# Nanobody edits against a Paraprevotella DUF3791 protein

One glutamate stood out in the mostly helical binding site of the DUF3791 domain-containing protein from Paraprevotella: a whole stretch of the starting nanobody's CDR2 loop hydrogen-bonded to it. All structures and binding changes described here were computed, and none was measured.

Target sequence: MEKYIELSNEEIRLGFVSTCIESVAAALKRPYHEVFLRMKKTGMIRDYIYHCYDALHSDSLENVTAELIGLLKKRGG

Starting nanobody: QVQLVESGGGVVQPGRSLRLSCAASGFSISDYISGWYRQAPGKQRELVASILAYTGGTNYADSVKGRFTISRDNSKNTMYLQMNSLKPEDTAVYYCATFSLSPRTGGSDEHWGQGTQVTVSS

Backbone model:
């Protein structure tokens, strides 16, 4: 019997987090690493994108990106 | 001080409608993802519907899509769940919840109501 590997819920959520960071960086026209650190510093990575995956992942990436930029401005200053 | 209060639950026959309300106090829902969750006996709590804070984008569980509509009125600090064409499978305790980041700590800023029972039976 062949064994196959499915992505865990954890792996799926982390992939979504990575996609969101890339999309925000592209929209802001800033380097990925800079945007990652800004989002991480505010808690946005674990305590928003990851935590609220169910509410975020079904929306379009364009809308999610705009949502995250709105929050980043509100919290990151 | 910070509070979410659900109302509008009850017992109804299949095919009928209910409208749930969730009034927030002590904070502004305009800065939060707003959502409705439900939990049936012996099951895990599940997201039913959500609305994003800044874009207003909505999301629905597949089981309720086309029948339920989430909305909010920021001027009344209240979110709603319109539940049409109710089925026995919709029987659950329904909770409203809000999610954002704490401005001081960056940790989750999460609020939950106490729940309202919805029972769909003939």
């Amino acid at each position: 019997m062949e064994k196959y590997i499915e992505l865990s819920n954890e792996e799926i959520r982390l992939g979504f987090v990575s996609t969101c960071i890339e999309s925000v960086a592209a929209a802001l026209k800033r380097p990925y690493h800079e945007v990652f650190l800004r989002m991480k510093k505010t808690g946005m990575i674990r305590d928003y994108i990851y935590h609220c995956y169910d509410a975020l992942h079904s929306d379009s990436l364009e809308n999610v990106t705009a949502e995250l930029i709105g929050l980043l401005k509100k919290r990151g200053g | 001080q910070v509070q979410l209060v659900e109302s509008g639950g009850g017992v109804v026959q299949p095919g009928r409608s209910l409208r749930l309300s969730c009034a927030a106090s002590g904070f502004s829902i305009s800065d939060y993802i707003s959502g409705w969750y439900r939990q049936a006996p012996g099951k895990q709590r599940e997201l039913v519907a959500s609305i994003l804070a800044y874009t207003g984008g909505t999301n629905y569980a597949d089981s309720v899509k086309g029948r339920f509509t989430i909305s909010r009125d920021n001027s009344k600090n209240t979110m709603y769940l319109q539940m049409n064409s109710l089925k026995p499978e919709d029987t659950a305790v329904y909770y409203c919840a809000t999610f954002s980041l704490s401005p001081r700590t960056g940790g989750s800023d999460e609020h939950w109501g106490q729940g309202t029972q919805v029972t769909v039976s003939s």

That glutamate was target E67. Numbering runs sequentially along each chain, without an antibody scheme. Each mutant was made from the best design so far and compared with it, and edits were carried forward only where stated.

## L52→D and F99→Q

Binder L52 in CDR2 rested against target L56, D59 and E67, while F99 in CDR3 touched target C52. Scored against the target, the variant with L52→D and F99→Q showed a large predicted loss in affinity. No reliable bound arrangement emerged. Both edits replaced hydrophobic side chains with polar ones, and the aspartate may also have been repelled by its acidic neighbours.

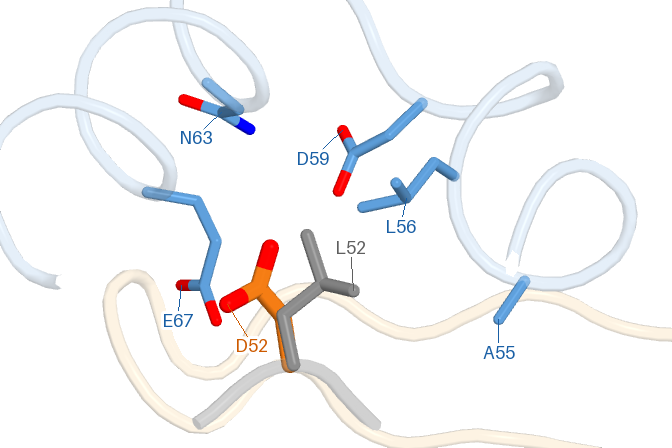
L52→D laid onto the earlier design's pose, with the old side chain gray, the new one orange and target residues, including L56, D59 and E67, blue. Throughout, dashed lines are the polar contacts of just the one model drawn; the description keeps to bonds found in a majority of the models.

## I33→Y and T55→Y

Binder I33 in CDR1 contacted target Y48, C52 and L56. In CDR2, T55 lay against target N63, A66 and E67 and hydrogen-bonded to E67. With tyrosine at both positions, the predicted binding outlook was strongly negative. The nanobody could not be placed with confidence, perhaps because one or both rings lacked room.

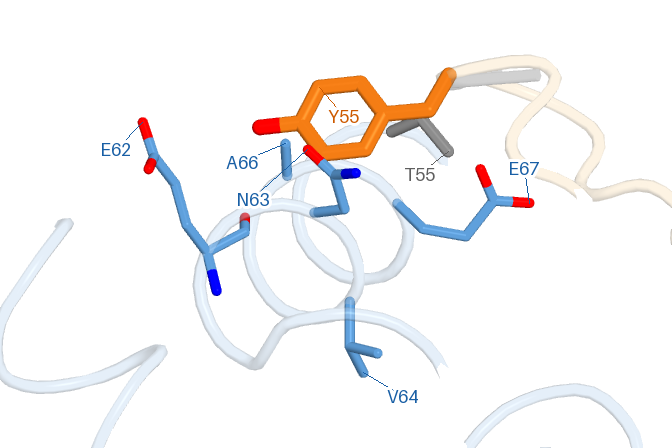
T55→Y laid onto the earlier design's pose, near target N63, A66 and E67.

## T55→N and S108→G

Binder T55 bonded to target E67 through both side chain and backbone, and S108 in CDR3 bonded to the backbone of target D47. Introducing T55→N and S108→G lowered the predicted affinity. The asparagine kept the backbone bond but lost the side-chain bond and the contact with target A66, while the glycine only grazed D47. Binder S50 and L52 also lost contact with target A55 and D59, respectively. A looser CDR2 was a plausible cause, though neither edit was tested alone.

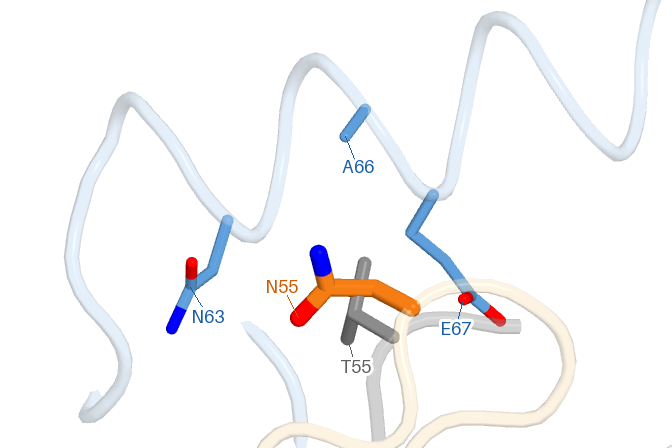
T55→N beside target N63, A66 and E67.

## S102→T

Binder S102 in CDR3 made only glancing contact with target R75. The S102→T variant showed essentially no change in computed affinity. Threonine was just as marginal at the interface, so its extra methyl group probably had little to engage.

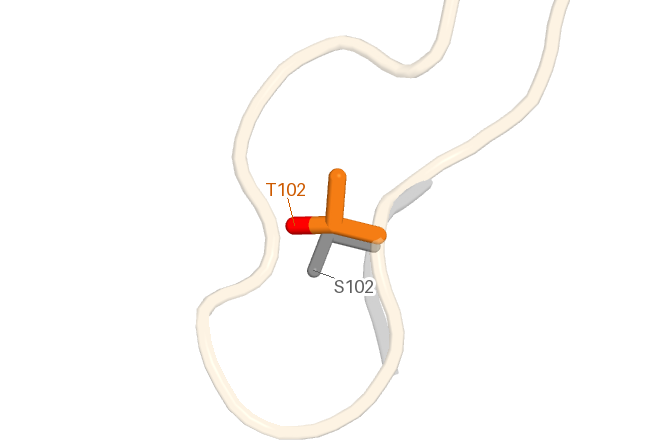
S102→T, with no target residue near enough to be drawn.

## S102→Y and E110→L

Binder S102 skimmed target R75, whereas E110, also in CDR3, hydrogen-bonded to target H51. The modelled outlook for S102→Y with E110→L was much poorer binding. No dependable complex resulted. Leucine could not replace the bond to H51, but the added bulk of tyrosine may have mattered too.

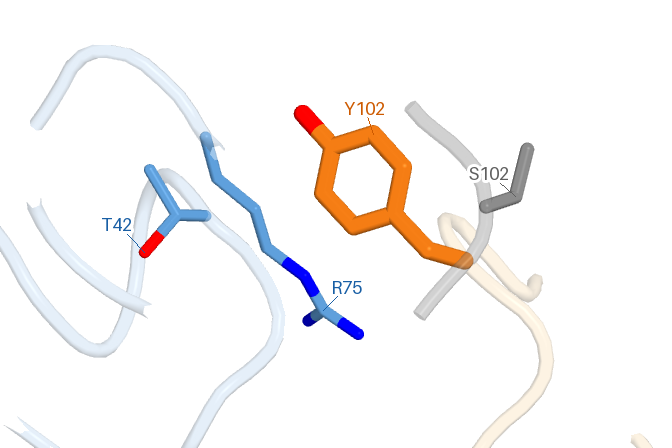
S102→Y near target T42 and R75.

## A53→Y and L101→E

Binder A53 in CDR2 made a backbone hydrogen bond to target E67. L101 in CDR3 nestled among target G43, M44, D47, Y48 and L71, its backbone bonded to R75. Introducing A53→Y and L101→E sharply lowered the predicted affinity and left the binding geometry uncertain. Burying a carboxylate in a largely nonpolar pocket beside D47 was probably costly, and the tyrosine may have crowded CDR2.

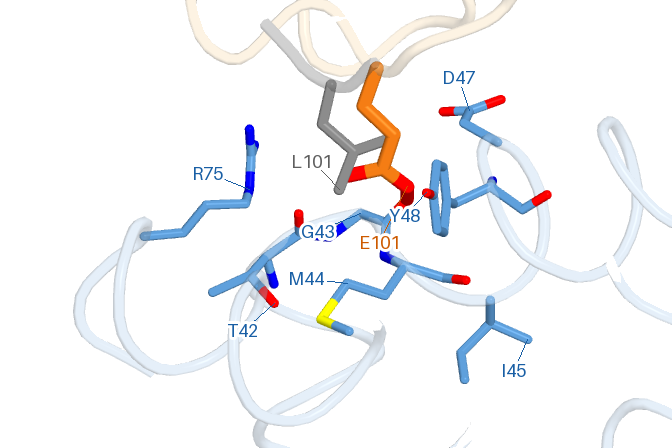
L101→E among target G43, M44, D47, Y48 and R75.

## N59→W and S100→F

Binder N59 in CDR2 hydrogen-bonded to target S58 and the backbone of D54, and S100 in CDR3 bonded to target R75. The variant with N59→W and S100→F showed a large computed loss in affinity. Its contacts could not be assigned reliably. Large aromatic groups may have fitted poorly where small polar ones had made hydrogen bonds.

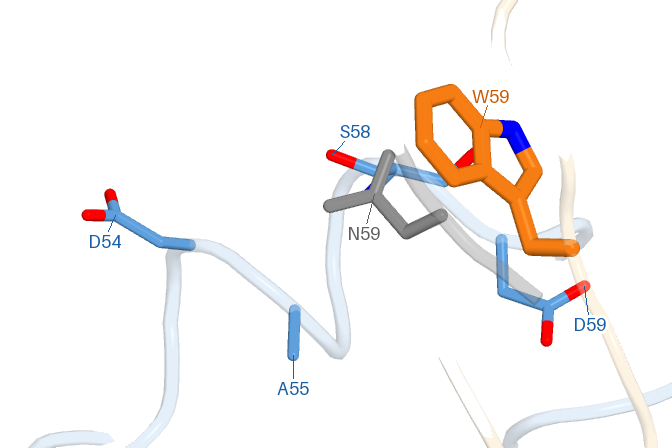
N59→W near target D54, A55, S58 and D59.

## L52→S

This edit changed only binder L52, which leaned on target L56, D59 and E67. The predicted binding outlook for L52→S was strongly negative, and no convincing pose was found. Since serine is uncharged, the result suggested that losing leucine's hydrophobic bulk was damaging even without charge repulsion.

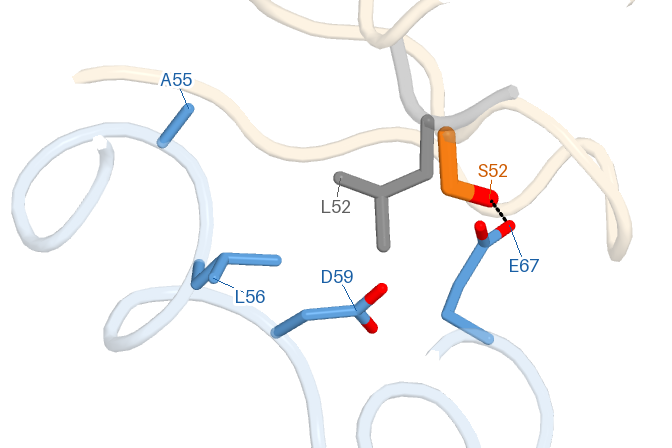
L52→S beside target L56, D59 and E67.

## Y54→R and F99→D

Binder Y54 in CDR2 lay along target E67, G70 and L71, its backbone bonded to E67, and binder F99 met target C52. Introducing Y54→R and F99→D greatly reduced the expected affinity. The complex was too uncertain to read. Either new charge could have been unwelcome on these partly nonpolar surfaces.

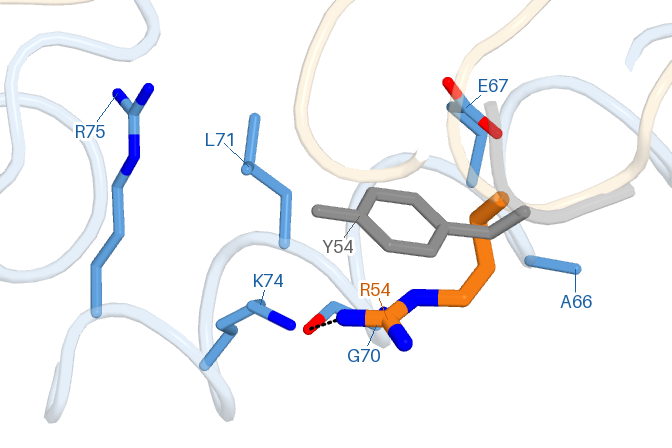
Y54→R near target E67, G70, L71 and K74.

## L101→G and S108→T

Binder L101 occupied the pocket around target M44, Y48 and L71, while S108 bonded to the backbone of target D47. Scored against the target, L101→G with S108→T gave a large predicted drop in affinity. No trustworthy placement remained. Glycine would have emptied the pocket and made CDR3 more flexible, a likely explanation, although the threonine's effect was not separated.

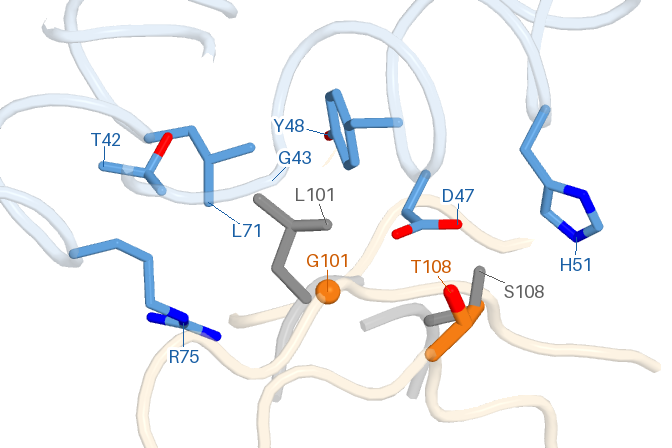
L101→G and S108→T laid onto the earlier design's pose, near target D47, Y48, H51 and L71.

## Y54→L

The ring of binder Y54 sat on the target helix at E67, G70 and L71. The predicted binding outlook for Y54→L was strongly positive, and this mutant became the best design so far.

Leucine kept the packing and backbone bond with E67 but gave up G70 and L71. Binder I33 traded target C52 for A55, binder L52 traded target D59 for N63, and binder S50 gained a hydrogen bond to the A55 backbone. The bond from binder S100 to target R75 disappeared. These exchanges did not clearly explain the gain, though a smaller side chain may have let the nanobody settle more comfortably.

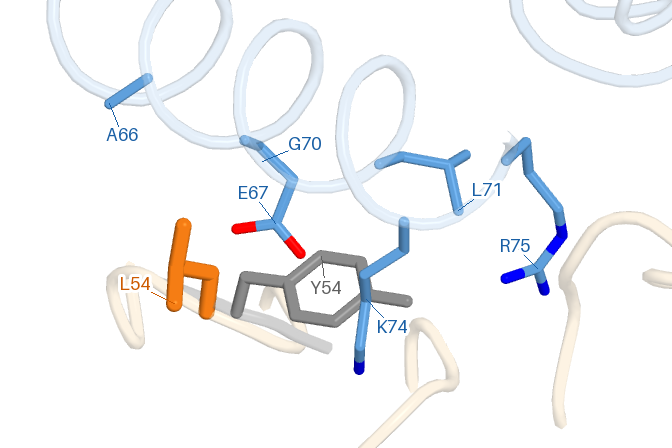
Y54→L near target E67, G70 and L71.

## T55→H and G106→R

Binder T55 touched target N63 and bonded to E67, while G106 in CDR3 brushed target T42, G43 and D47. Introducing T55→H and G106→R sharply lowered the modelled affinity, leaving no well-defined complex. Histidine may not have reproduced threonine's compact hydrogen-bonding geometry, and arginine may have crowded CDR3.

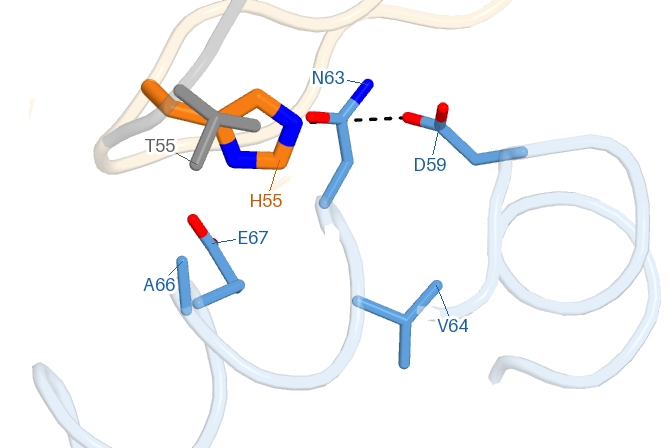
T55→H beside target N63, A66 and E67.

## A53→P and G57→S

In CDR2, binder A53 bonded through its backbone to target E67, and G57 scarcely reached target N63. The variant with A53→P and G57→S showed a predicted gain in affinity, and both edits were carried forward with Y54→L.

Proline, which has no backbone NH to donate, packed against E67 instead. The serine hydrogen-bonded to target D59 and N63, and binder N59 also gained a bond to target D59. Binder I33 and L52 regained target C52 and D59, respectively, while I33 and S50 let go of target A55. The new polar network and a stiffer loop may both have helped.

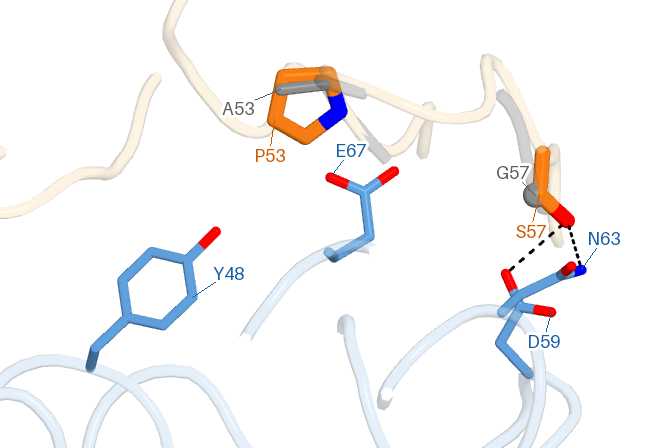
G57→S and A53→P with target Y48, D59, N63 and E67.

## L52→G and E110→D

Binder L52 again rested on target L56, D59 and E67, and E110 still bonded to target H51. For L52→G with E110→D, the computed binding outlook was strongly negative. The pose was unresolved. Removing leucine's side chain probably cost packing, as with serine, and the shorter aspartate may have struggled to reach H51.

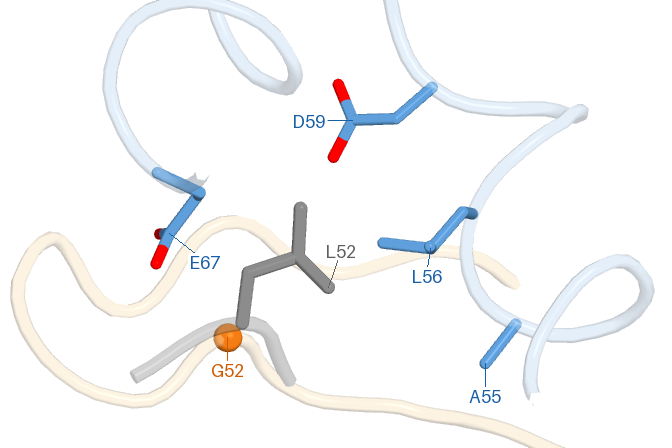
L52→G laid onto the earlier design's pose, near target L56, D59 and E67.

## S34→L and S108→A

Binder S34 in CDR1 had no consistent contact with the target, while S108 bonded to the backbone of target D47. Introducing S34→L and S108→A raised the predicted affinity, and both edits joined the best design so far. The leucine likewise made no lasting target contact, and the alanine lost the bond and only brushed target D47 and H51. The contacts did not explain the gain; better packing within the nanobody was one possibility.

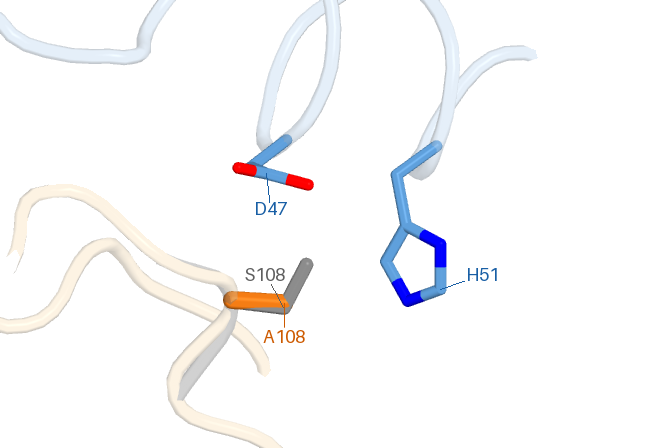
S108→A beside target D47 and H51.

## L101→Y and G107→A

Binder L101 sat among target G43, M44, D47, Y48 and L71, and G107 in CDR3 lightly touched D47. The variant with L101→Y and G107→A showed a large predicted loss in affinity. Tyrosine kept most pocket contacts but exchanged target L71 for T42, and the alanine made a backbone bond to D47. Binder I33 and L54 gained contacts, while L52 lost target L56. The larger ring may have shifted the nanobody out of its preferred fit, though it was not tested alone.

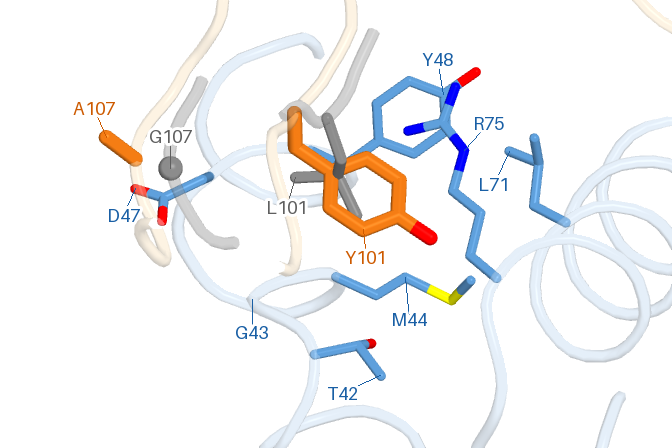
L101→Y and G107→A among target T42, M44, D47, Y48 and L71.

## F99→M and E110→R

Binder F99 lay against target C52, and E110 bonded to the adjacent target H51. The predicted outlook for F99→M with E110→R was much weaker binding. Methionine still touched C52, while arginine left H51 for a salt bridge with target D54. Binder L54 and T55 gained packing, but framework L47 lost target D54, binder L52 lost target L56, and binder N59 lost its bond to target D59. The salt bridge apparently could not offset these shifts or the missing aromatic ring.

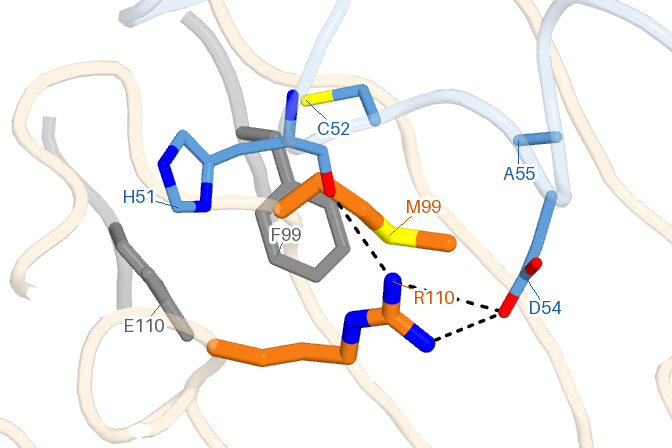
F99→M and E110→R with target H51, C52, D54 and A55.

## S50→D and E110→Y

Binder S50 in CDR2 now only grazed target A55, and E110 held its bond to target H51. Introducing S50→D and E110→Y greatly lowered the computed affinity. No credible binding mode emerged. The aspartate may have brought unwanted charge near an acidic stretch of the target, and tyrosine may have been a poor partner for H51.

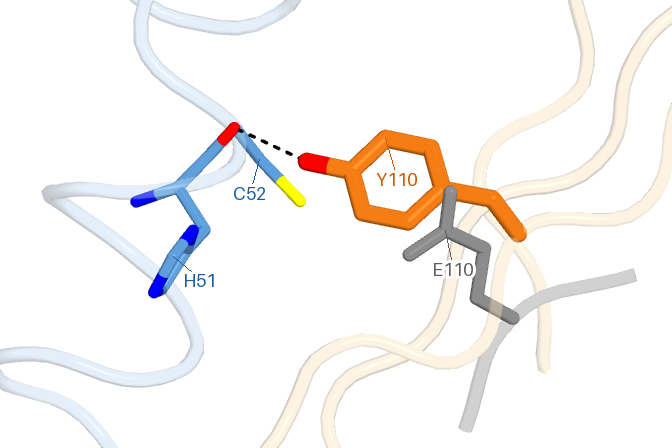
E110→Y beside target H51 and C52.

## The design with S34→L, A53→P, Y54→L, G57→S and S108→A

The best design overall carried these five edits. It had a confidently modelled interface and was predicted to bind far better than the starting nanobody.

Its sequence: QVQLVESGGGVVQPGRSLRLSCAASGFSISDYILGWYRQAPGKQRELVASILPLTGSTNYADSVKGRFTISRDNSKNTMYLQMNSLKPEDTAVYYCATFSLSPRTGGADEHWGQGTQVTVSS

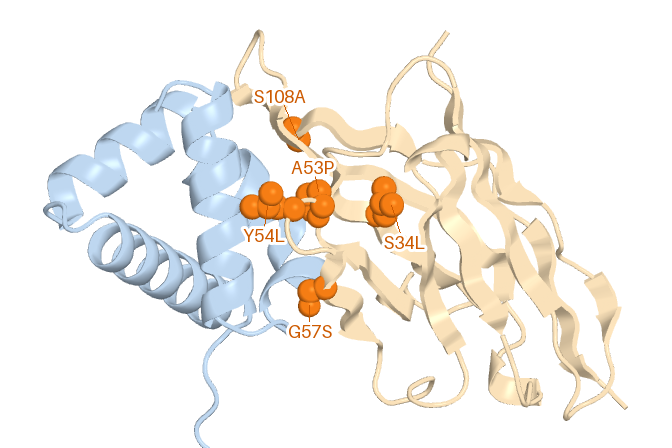
The whole complex, with the target pale blue, the binder pale orange and side chains that differ from the start shown as orange spheres.

## What the target wanted from a binder

The predictions favored hydrophobic side chains of moderate size at the centre of the interface. The clearest case was binder L52 against target L56, where serine alone caused a large predicted loss. Binder L101 suited the pocket around target M44, Y48 and L71, while I33 and F99 covered target C52, though the evidence for these three came from paired edits.

Around target E67, the predictions favored leucine over tyrosine at binder position 54 and a hydrogen-bonding threonine at 55. Proline at 53 was favored together with serine at 57, which reached target D59 and N63. Leucine at 34 with alanine at 108 was also preferred, for unclear reasons. Binder E110 was the favored partner for target H51, although it was never changed alone. The salt bridge from binder D31 to target K74 was present in both the starting and best designs but went untested.

The predictions argued against shrinking or charging the binder's hydrophobic anchors, against tyrosine at 101, and against crowding small interface positions with bulky side chains. An added hydrogen bond or salt bridge was no guarantee of better predicted binding when existing packing was disturbed along with it.